# Shaping a nanobody against a Micrococcus FHA domain-containing protein

Target, an FHA domain-containing protein from Micrococcus, possibly just one domain: GRPAAQPTGPALELDGRLLPLDGDDLILGRSAERADLVIPDSSVSREHLRLLTVGSTVTLLDLGSRNGVQVNGRRVEGSTTLRDGDVVTVGQTELLFFGGTGGRP

Starting nanobody binder, numbered sequentially along its chain: EVQLVESGGGLVQPGRSLTLSCAASGFTYDFDVYGWYRQAPGKQRELVAAIIPNVDAAIDSVRGRFTISRDNAKNSIYLQMNSLRPEDTALYYCARRAPGASPSSRLKYWGQGTQVTVSS

Structure prediction before any mutation:
């Protein structure tokens, strides 16, 4: 089947740029070789977290990252479901999550 | 070399339940995601439930009506579908991913699918 890369789909925002979640299973991390969403931050693990999209639900899974993951300032223990407007912090980088209804510049 | 066989589909009335099964055969590597996908006519294939063995977590969707489970002894995964509605009508596929050096290089293995039709 075709990828579900639509403007109304879930996305992260980094420094005003939208990063669509193009695919149902994405790895976010520092490594260009191993991550689908590359964050150039030395405090981010090579494979830091995983984003699984099931239906309209996006679940964030911490992949045993060295510095952890926070959502809205709270540490994620294992996994958490993201909601529209959530702020995801990895290392020193903040990402704003848009659900399937948001994400306009 | 890896084969996935889905079963358990059929024609059901709204509000009823079905359990889909997916049996794997052939040589297997350690896979890190198992999922059920569905594709309705004219729509893209979508993931509706997933299980992640390495994190020991299951992710269910469709507003809590679908639950995924696995039986490692039978090398099988299951999709329990409750409170079925006409919009759940679709061809349902089982899929597995092989581990890889890069997420973009990971292989996804598909079965041939099993049809679920919910008709009032």

All structures and effects on binding here are computed rather than measured, with a model scoring each interface.

## The binder's three loops

What happens with Pro103 to Gln and Lys108 to Asn, both in the binder's third binding loop, CDR3?

Prediction: The variant is about level with the start by the score. The starting binder cannot be placed reliably on the target. In the variant, the backbone of Gln103 hydrogen-bonds to target Asp36, while binder Asn108 finds no lasting partner. Neither replacement is kept.

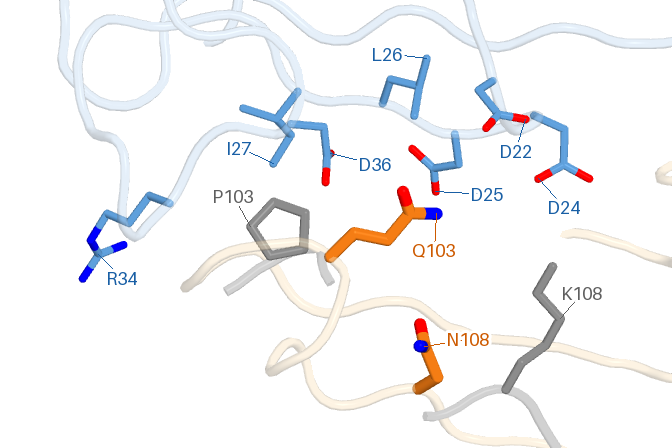
Pro103 to Gln and Lys108 to Asn, with old side chains gray, new ones orange, and target residues including Asp24, Arg34 and Asp36 blue. These views use one predicted model apiece and draw its polar contacts as dashes; the text counts only contacts that most of the models share.

How does the binder fare with Val33 to Asp in CDR1, Ala50 to Trp in CDR2 and Arg106 to Asn in CDR3?

Prediction: It is less likely to bind than the start, by the model. The replacements add bulk and make the binder more negative, but neither design has a dependable placement to explain the decline.

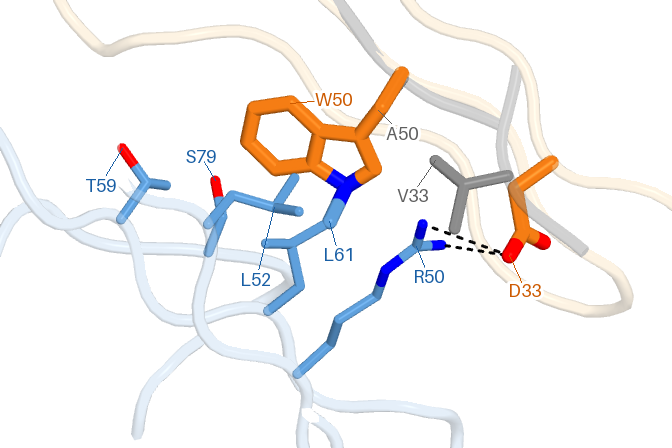
Ala50 to Trp and Val33 to Asp near target Arg50, Leu52 and Leu61, with the old binder overlaid on the new pose.

What about Ile59 to Leu in the binder's CDR2, with Ser104 to Gly in CDR3?

Prediction: The pair is expected to make little difference, and the start stays. One replacement reshapes a nonpolar side chain and the other frees the backbone, yet the binding position remains uncertain.

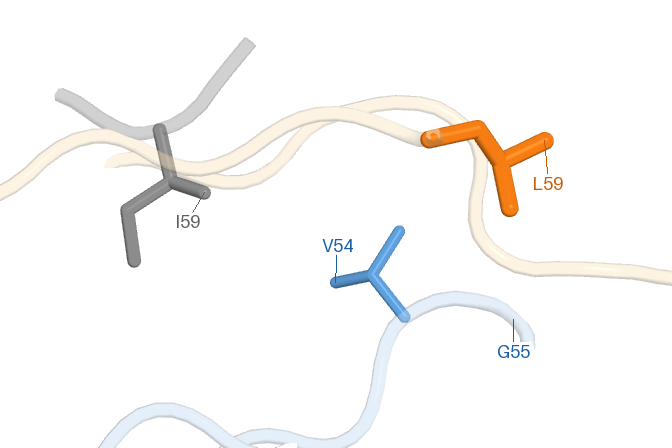
Ile59 to Leu near target Val54 and Gly55, with the old binder overlaid on the new pose.

What follows from Asp32 to Asn in the binder's CDR1 and Ile59 to Tyr in CDR2?

Prediction: This variant is inferior to the start by the score. It loses a negative charge and gains an aromatic ring, with no trustworthy contacts to show which matters.

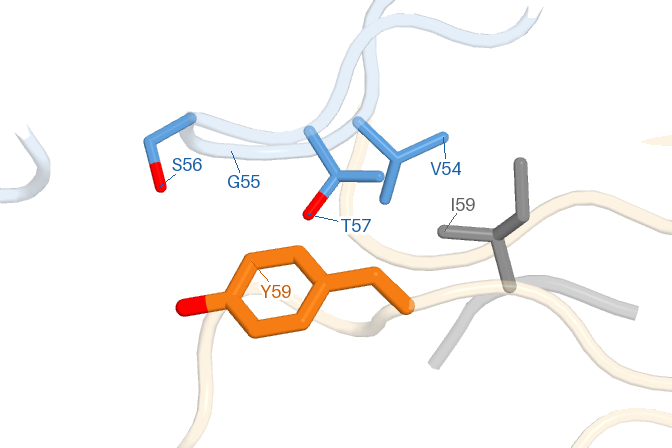
Ile59 to Tyr near target Val54 through Thr57, with the old binder overlaid on the new pose.

How does the binder respond to Val55 to Phe and Ile59 to Val in CDR2, plus Pro103 to Trp in CDR3?

Prediction: Together they are expected to hurt. Despite the large new rings, the variant, like the start, has no well-defined position on the target.

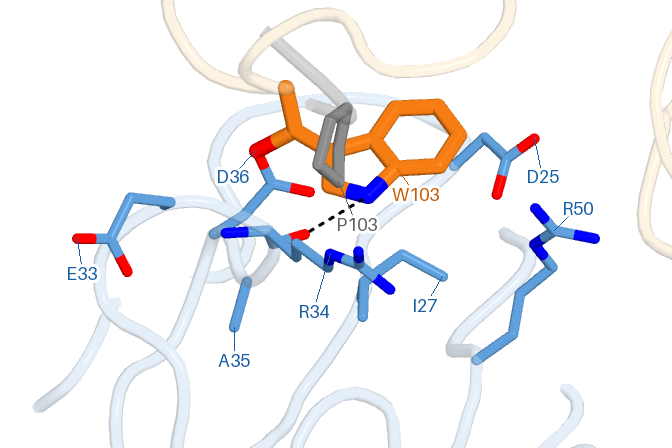
Pro103 to Trp, with target residues including Glu33, Arg34 and Asp36.

What if the binder takes Asp32 to Tyr in CDR1, with Ser102 to Tyr and Arg106 to Ile in CDR3?

Prediction: By the model, binding is less likely than for the start. Charged and small polar groups give way to aromatic and nonpolar ones, but the placement is too doubtful to suggest a cause.

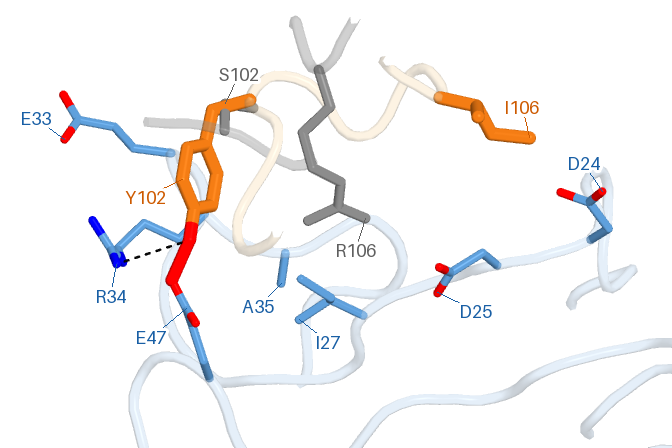
Ser102 to Tyr and Arg106 to Ile, with target residues including Ile27, Glu33 and Arg34.

And Asp32 to Ser with Ser102 to Arg, in the same binder loops?

Prediction: By the score, the result is inferior to the start. The binder becomes more positive, which might suit an acidic surface, but no convincing binding position emerges.

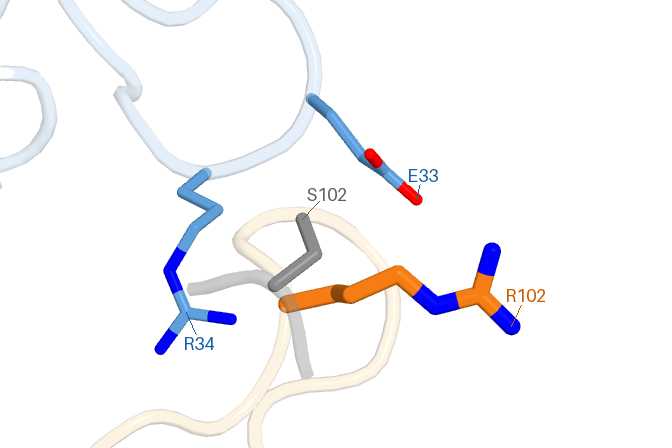
Ser102 to Arg beside target Glu33 and Arg34.

## CDR1, CDR2 and the target's strands

What does Ala50 to Phe do alone in the binder's CDR2?

Prediction: It is expected to hurt, so the start remains the best design so far. The earlier variant with Trp here also fell behind. Room may be limited, though no reliable contacts confirm this.

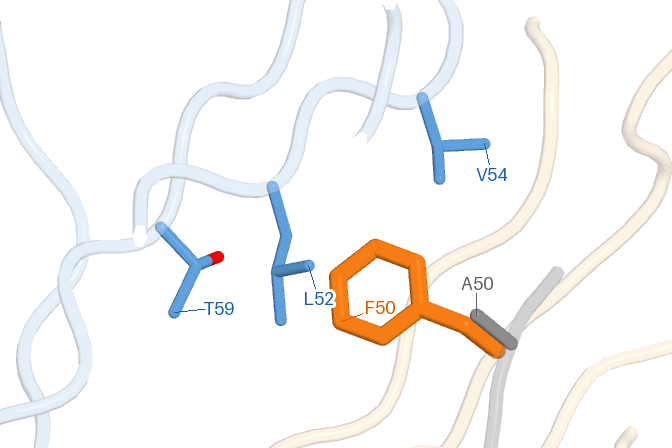
Ala50 to Phe near target Leu52, Val54 and Thr59.

What comes of Val33 to Phe in the binder's CDR1 and Ala58 to Tyr in CDR2?

Prediction: This variant is far superior by the score and becomes the best design so far. The previously unsettled binder now has a defined position. Its Phe33 rests against target Asp25 and Leu52, both in strands, while its Tyr58 only grazes target Val54 and Thr57. An aromatic ring covering a leucine is a plausible hydrophobic anchor, although the credit belongs to the pair of replacements.

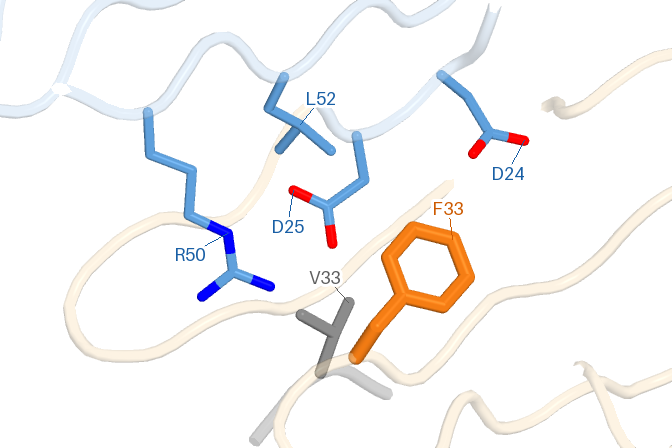
Val33 to Phe among target Asp24, Asp25, Arg50 and Leu52.

How does Ala57 to Ser in the binder's CDR2 compare?

Prediction: The replacement is expected to help and is carried forward. Both Ala and Ser sit against target Val54, and elsewhere binder Pro103 loses its contact with target Ile27. Serine adds polarity with little bulk, but the contacts do not explain the gain.

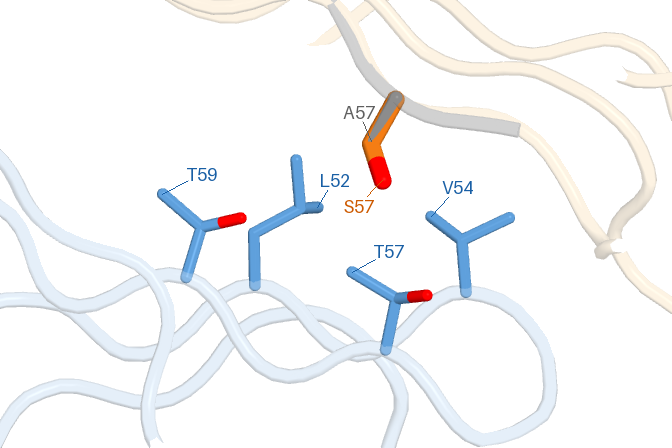
Ala57 to Ser near target Leu52, Val54, Thr57 and Thr59.

What is the effect of Ile52 to Glu in the binder's CDR2?

Prediction: The variant is far less likely to bind, by the model, and is dropped. Binder Ile52 lies against target Arg50 and Leu52, whereas with Glu the whole placement becomes uncertain. A nearby arginine might seem to invite an acid, but this site probably needs nonpolar packing, and burying a charge beside leucine is costly.

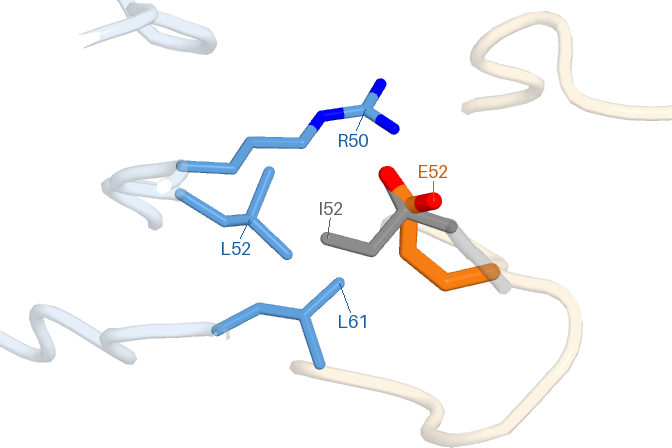
Ile52 to Glu near target Arg50, Leu52 and Leu61, with the variant overlaid on the earlier design's pose.

What happens with Phe33 to Leu, Ile52 to Val and Ala101 to Gly, one in each binder loop?

Prediction: The combination is far inferior by the score to the best design so far. Binder Leu33 keeps the contact with target Asp25, but both it and binder Ala50 lose target Leu52. Binder Val52 retains target Leu52 and exchanges target Arg50 for Leu61. In CDR3, Gly101 only brushes target Arg34, where Ala made a hydrogen bond between backbones.

New contacts, from binder Ile59 to target Gly55 and from binder Arg106 to the backbone of target Arg34, do not compensate. Smaller side chains may leave target Leu52 poorly covered, though no single replacement can be blamed.

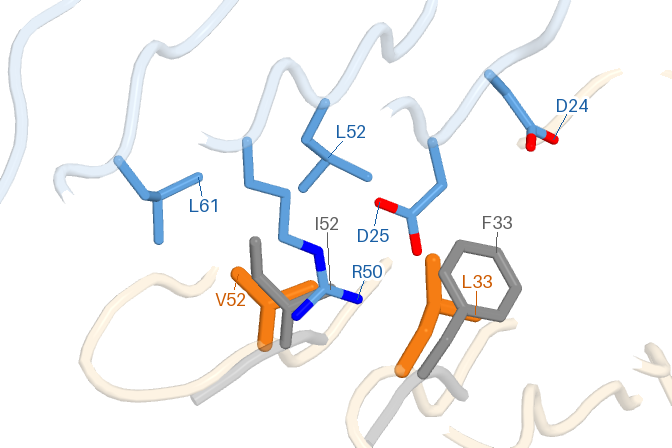
Phe33 to Leu and Ile52 to Val, with target residues including Asp25, Arg50, Leu52 and Leu61.

Does Val55 to Met in the binder's CDR2 change the outlook?

Prediction: It is expected to hurt, so Val stays. Valine contacts target Thr59, and methionine reaches target Leu61 as well. The added contact does not account for the loss; perhaps holding a long, flexible side chain still costs more than it returns.

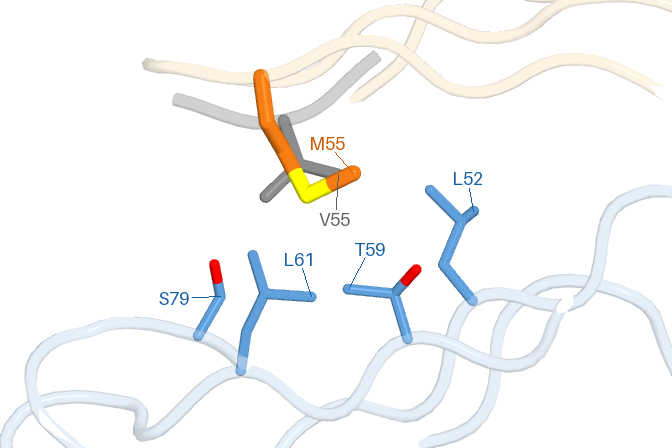
Val55 to Met near target Leu52, Thr59, Leu61 and Ser79.

How does the binder fare with Phe33 to Val in CDR1 and Tyr58 to Phe in CDR2?

Prediction: By the model, it is much less likely to bind, and neither replacement is kept. With binder Phe33 no longer against target Asp25 and Leu52, the placement is again unreliable. Binder Tyr58 only skims target Val54 and Thr57, so losing the ring at 33 is a likelier cause than losing the hydroxyl at 58, although this variant cannot separate them.

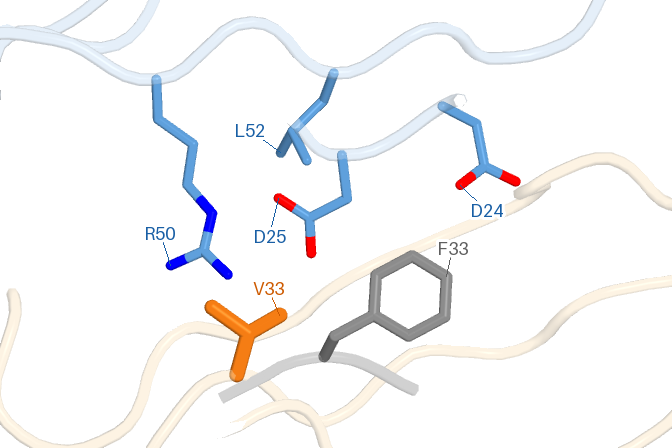
Phe33 to Val among target Asp24, Asp25, Arg50 and Leu52.

## CDR3, CDR1 and the target's loops

What do Pro99 to Phe and Ala101 to Gly do in the binder's CDR3?

Prediction: The variant is superior by the score and becomes the best design so far. Where proline had no consistent partner, binder Phe99 nestles against target Ile27, Arg50 and Leu63. Binder Gly101 gives up alanine's backbone hydrogen bond to target Arg34 and lightly touches target Glu33, Arg34 and Glu47.

Elsewhere, binder Arg106 gains a hydrogen bond to the backbone of target Arg34, and binder Asp32 loses its backbone hydrogen bond to target Arg50. Binder Arg97 settles against target Asp25 but approaches the like charge of target Arg50. The new ring's nonpolar packing plausibly outweighs the costs, though glycine's flexibility may contribute.

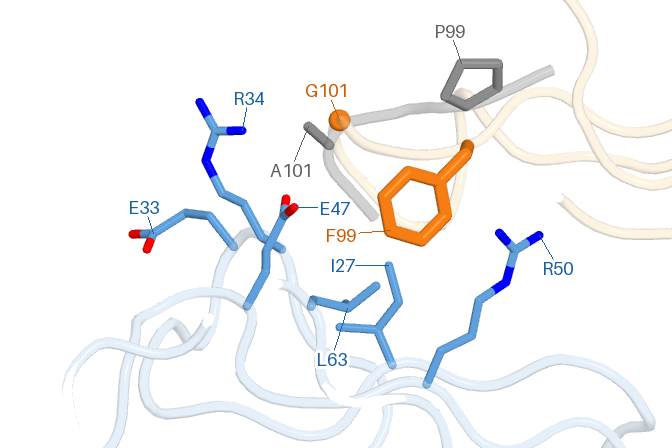
Pro99 to Phe and Ala101 to Gly, with target residues including Ile27, Arg34, Arg50 and Leu63.

What about Ser102 to Thr in the binder's CDR3?

Prediction: Binding is about as likely as before, by the model, and Ser stays. Threonine's extra methyl group turns a glancing touch on target Glu33 into closer packing, with no evident benefit.

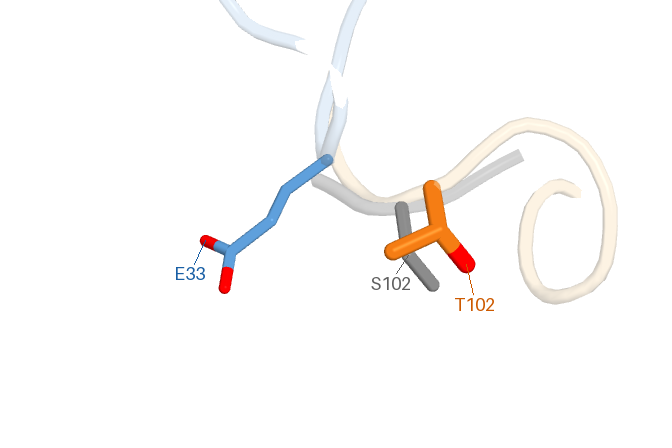
Ser102 to Thr beside target Glu33.

What follows from Phe31 to Arg and Tyr34 to Met in the binder's CDR1, with Pro103 to Val in CDR3?

Prediction: The three are expected to help and are carried forward. Binder Pro103 only skirted target Glu33, Ala35 and Asp36. Valine forms a hydrogen bond between backbones with target Glu33 and fits against target Arg34, Ala35 and Asp36. Unlike proline, it has a backbone NH to donate, which may favor this pairing.

Neither old CDR1 residue held a stable contact. Binder Met34 still has none, but the backbone of binder Arg31 hydrogen-bonds to target Arg50. Binder Arg97 trades its packing and salt bridge with target Asp25 for a salt bridge with target Asp36, and binder Asp32 loses its salt bridge to target Arg50. Binder Phe33 and Ser102 gain packing against target Asp24 and Glu33, respectively. The gain cannot be assigned to one replacement.

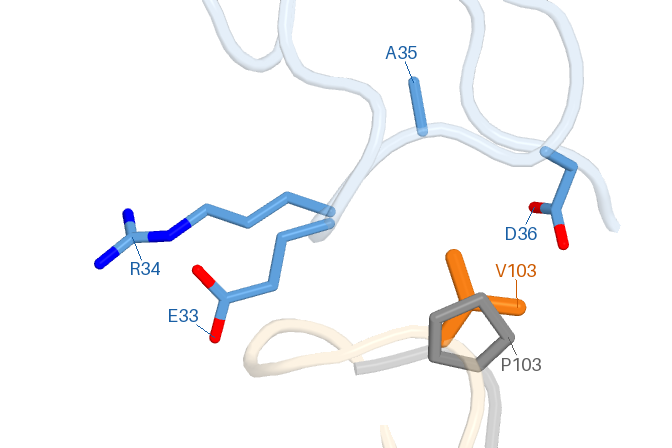
Pro103 to Val alongside target Glu33, Arg34, Ala35 and Asp36.

How does the binder respond to Tyr29 to Asp in CDR1 together with Ser102 to Thr in CDR3?

Prediction: By the score, it roughly ties the best design so far, which stands. Binder position 29 has no persistent contact as Tyr or Asp, and position 102 leans on target Glu33 as either Ser or Thr.

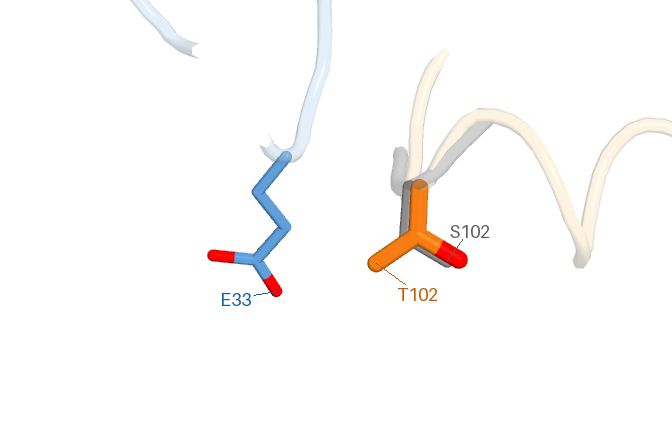
Ser102 to Thr next to target Glu33.

## The whole interface

The best design overall is far superior to the start by the score, and its interface is predicted with confidence. It carries Phe31 to Arg, Val33 to Phe, Tyr34 to Met, Ala57 to Ser, Ala58 to Tyr, Pro99 to Phe, Ala101 to Gly and Pro103 to Val.

Final sequence: EVQLVESGGGLVQPGRSLTLSCAASGFTYDRDFMGWYRQAPGKQRELVAAIIPNVDSYIDSVRGRFTISRDNAKNSIYLQMNSLRPEDTALYYCARRAFGGSVSSRLKYWGQGTQVTVSS

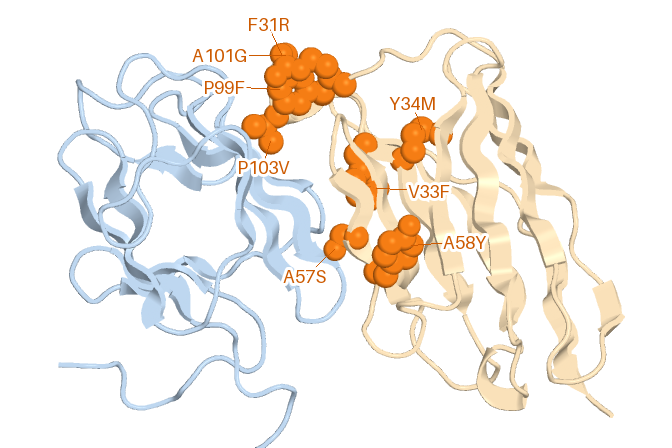
The final complex, with the target pale blue, the binder pale orange and side chains that differ from the start as orange spheres.

The predictions favor nonpolar cover over the target's strands. Binder Phe33, Ala50 and Ile52 gather around target Leu52, suggesting an aromatic ring at 33, a small side chain at 50 and a branched hydrophobic one at 52. A ring at binder position 99 appears to suit target Ile27, Arg50 and Leu63. In CDR2, the model prefers Val to Met at 55 and Ser to Ala at 57.

Around this core, the predictions favor backbone pairing and positive partners for the target's acids. Binder Val103 follows the target loop from Glu33 to Asp36, and binder Arg97 and Arg106 form salt bridges with target Asp36. Target Asp24 takes a salt bridge from binder Lys108 and a hydrogen bond from Tyr37 in the binder's framework.

The predictions argue against an acid at binder position 52, against shrinking the side chains over target Leu52 and, judging from the starting design, against bulk at binder position 50. Extra contact alone, as with binder Met55 or Thr102, does not ensure better predicted binding.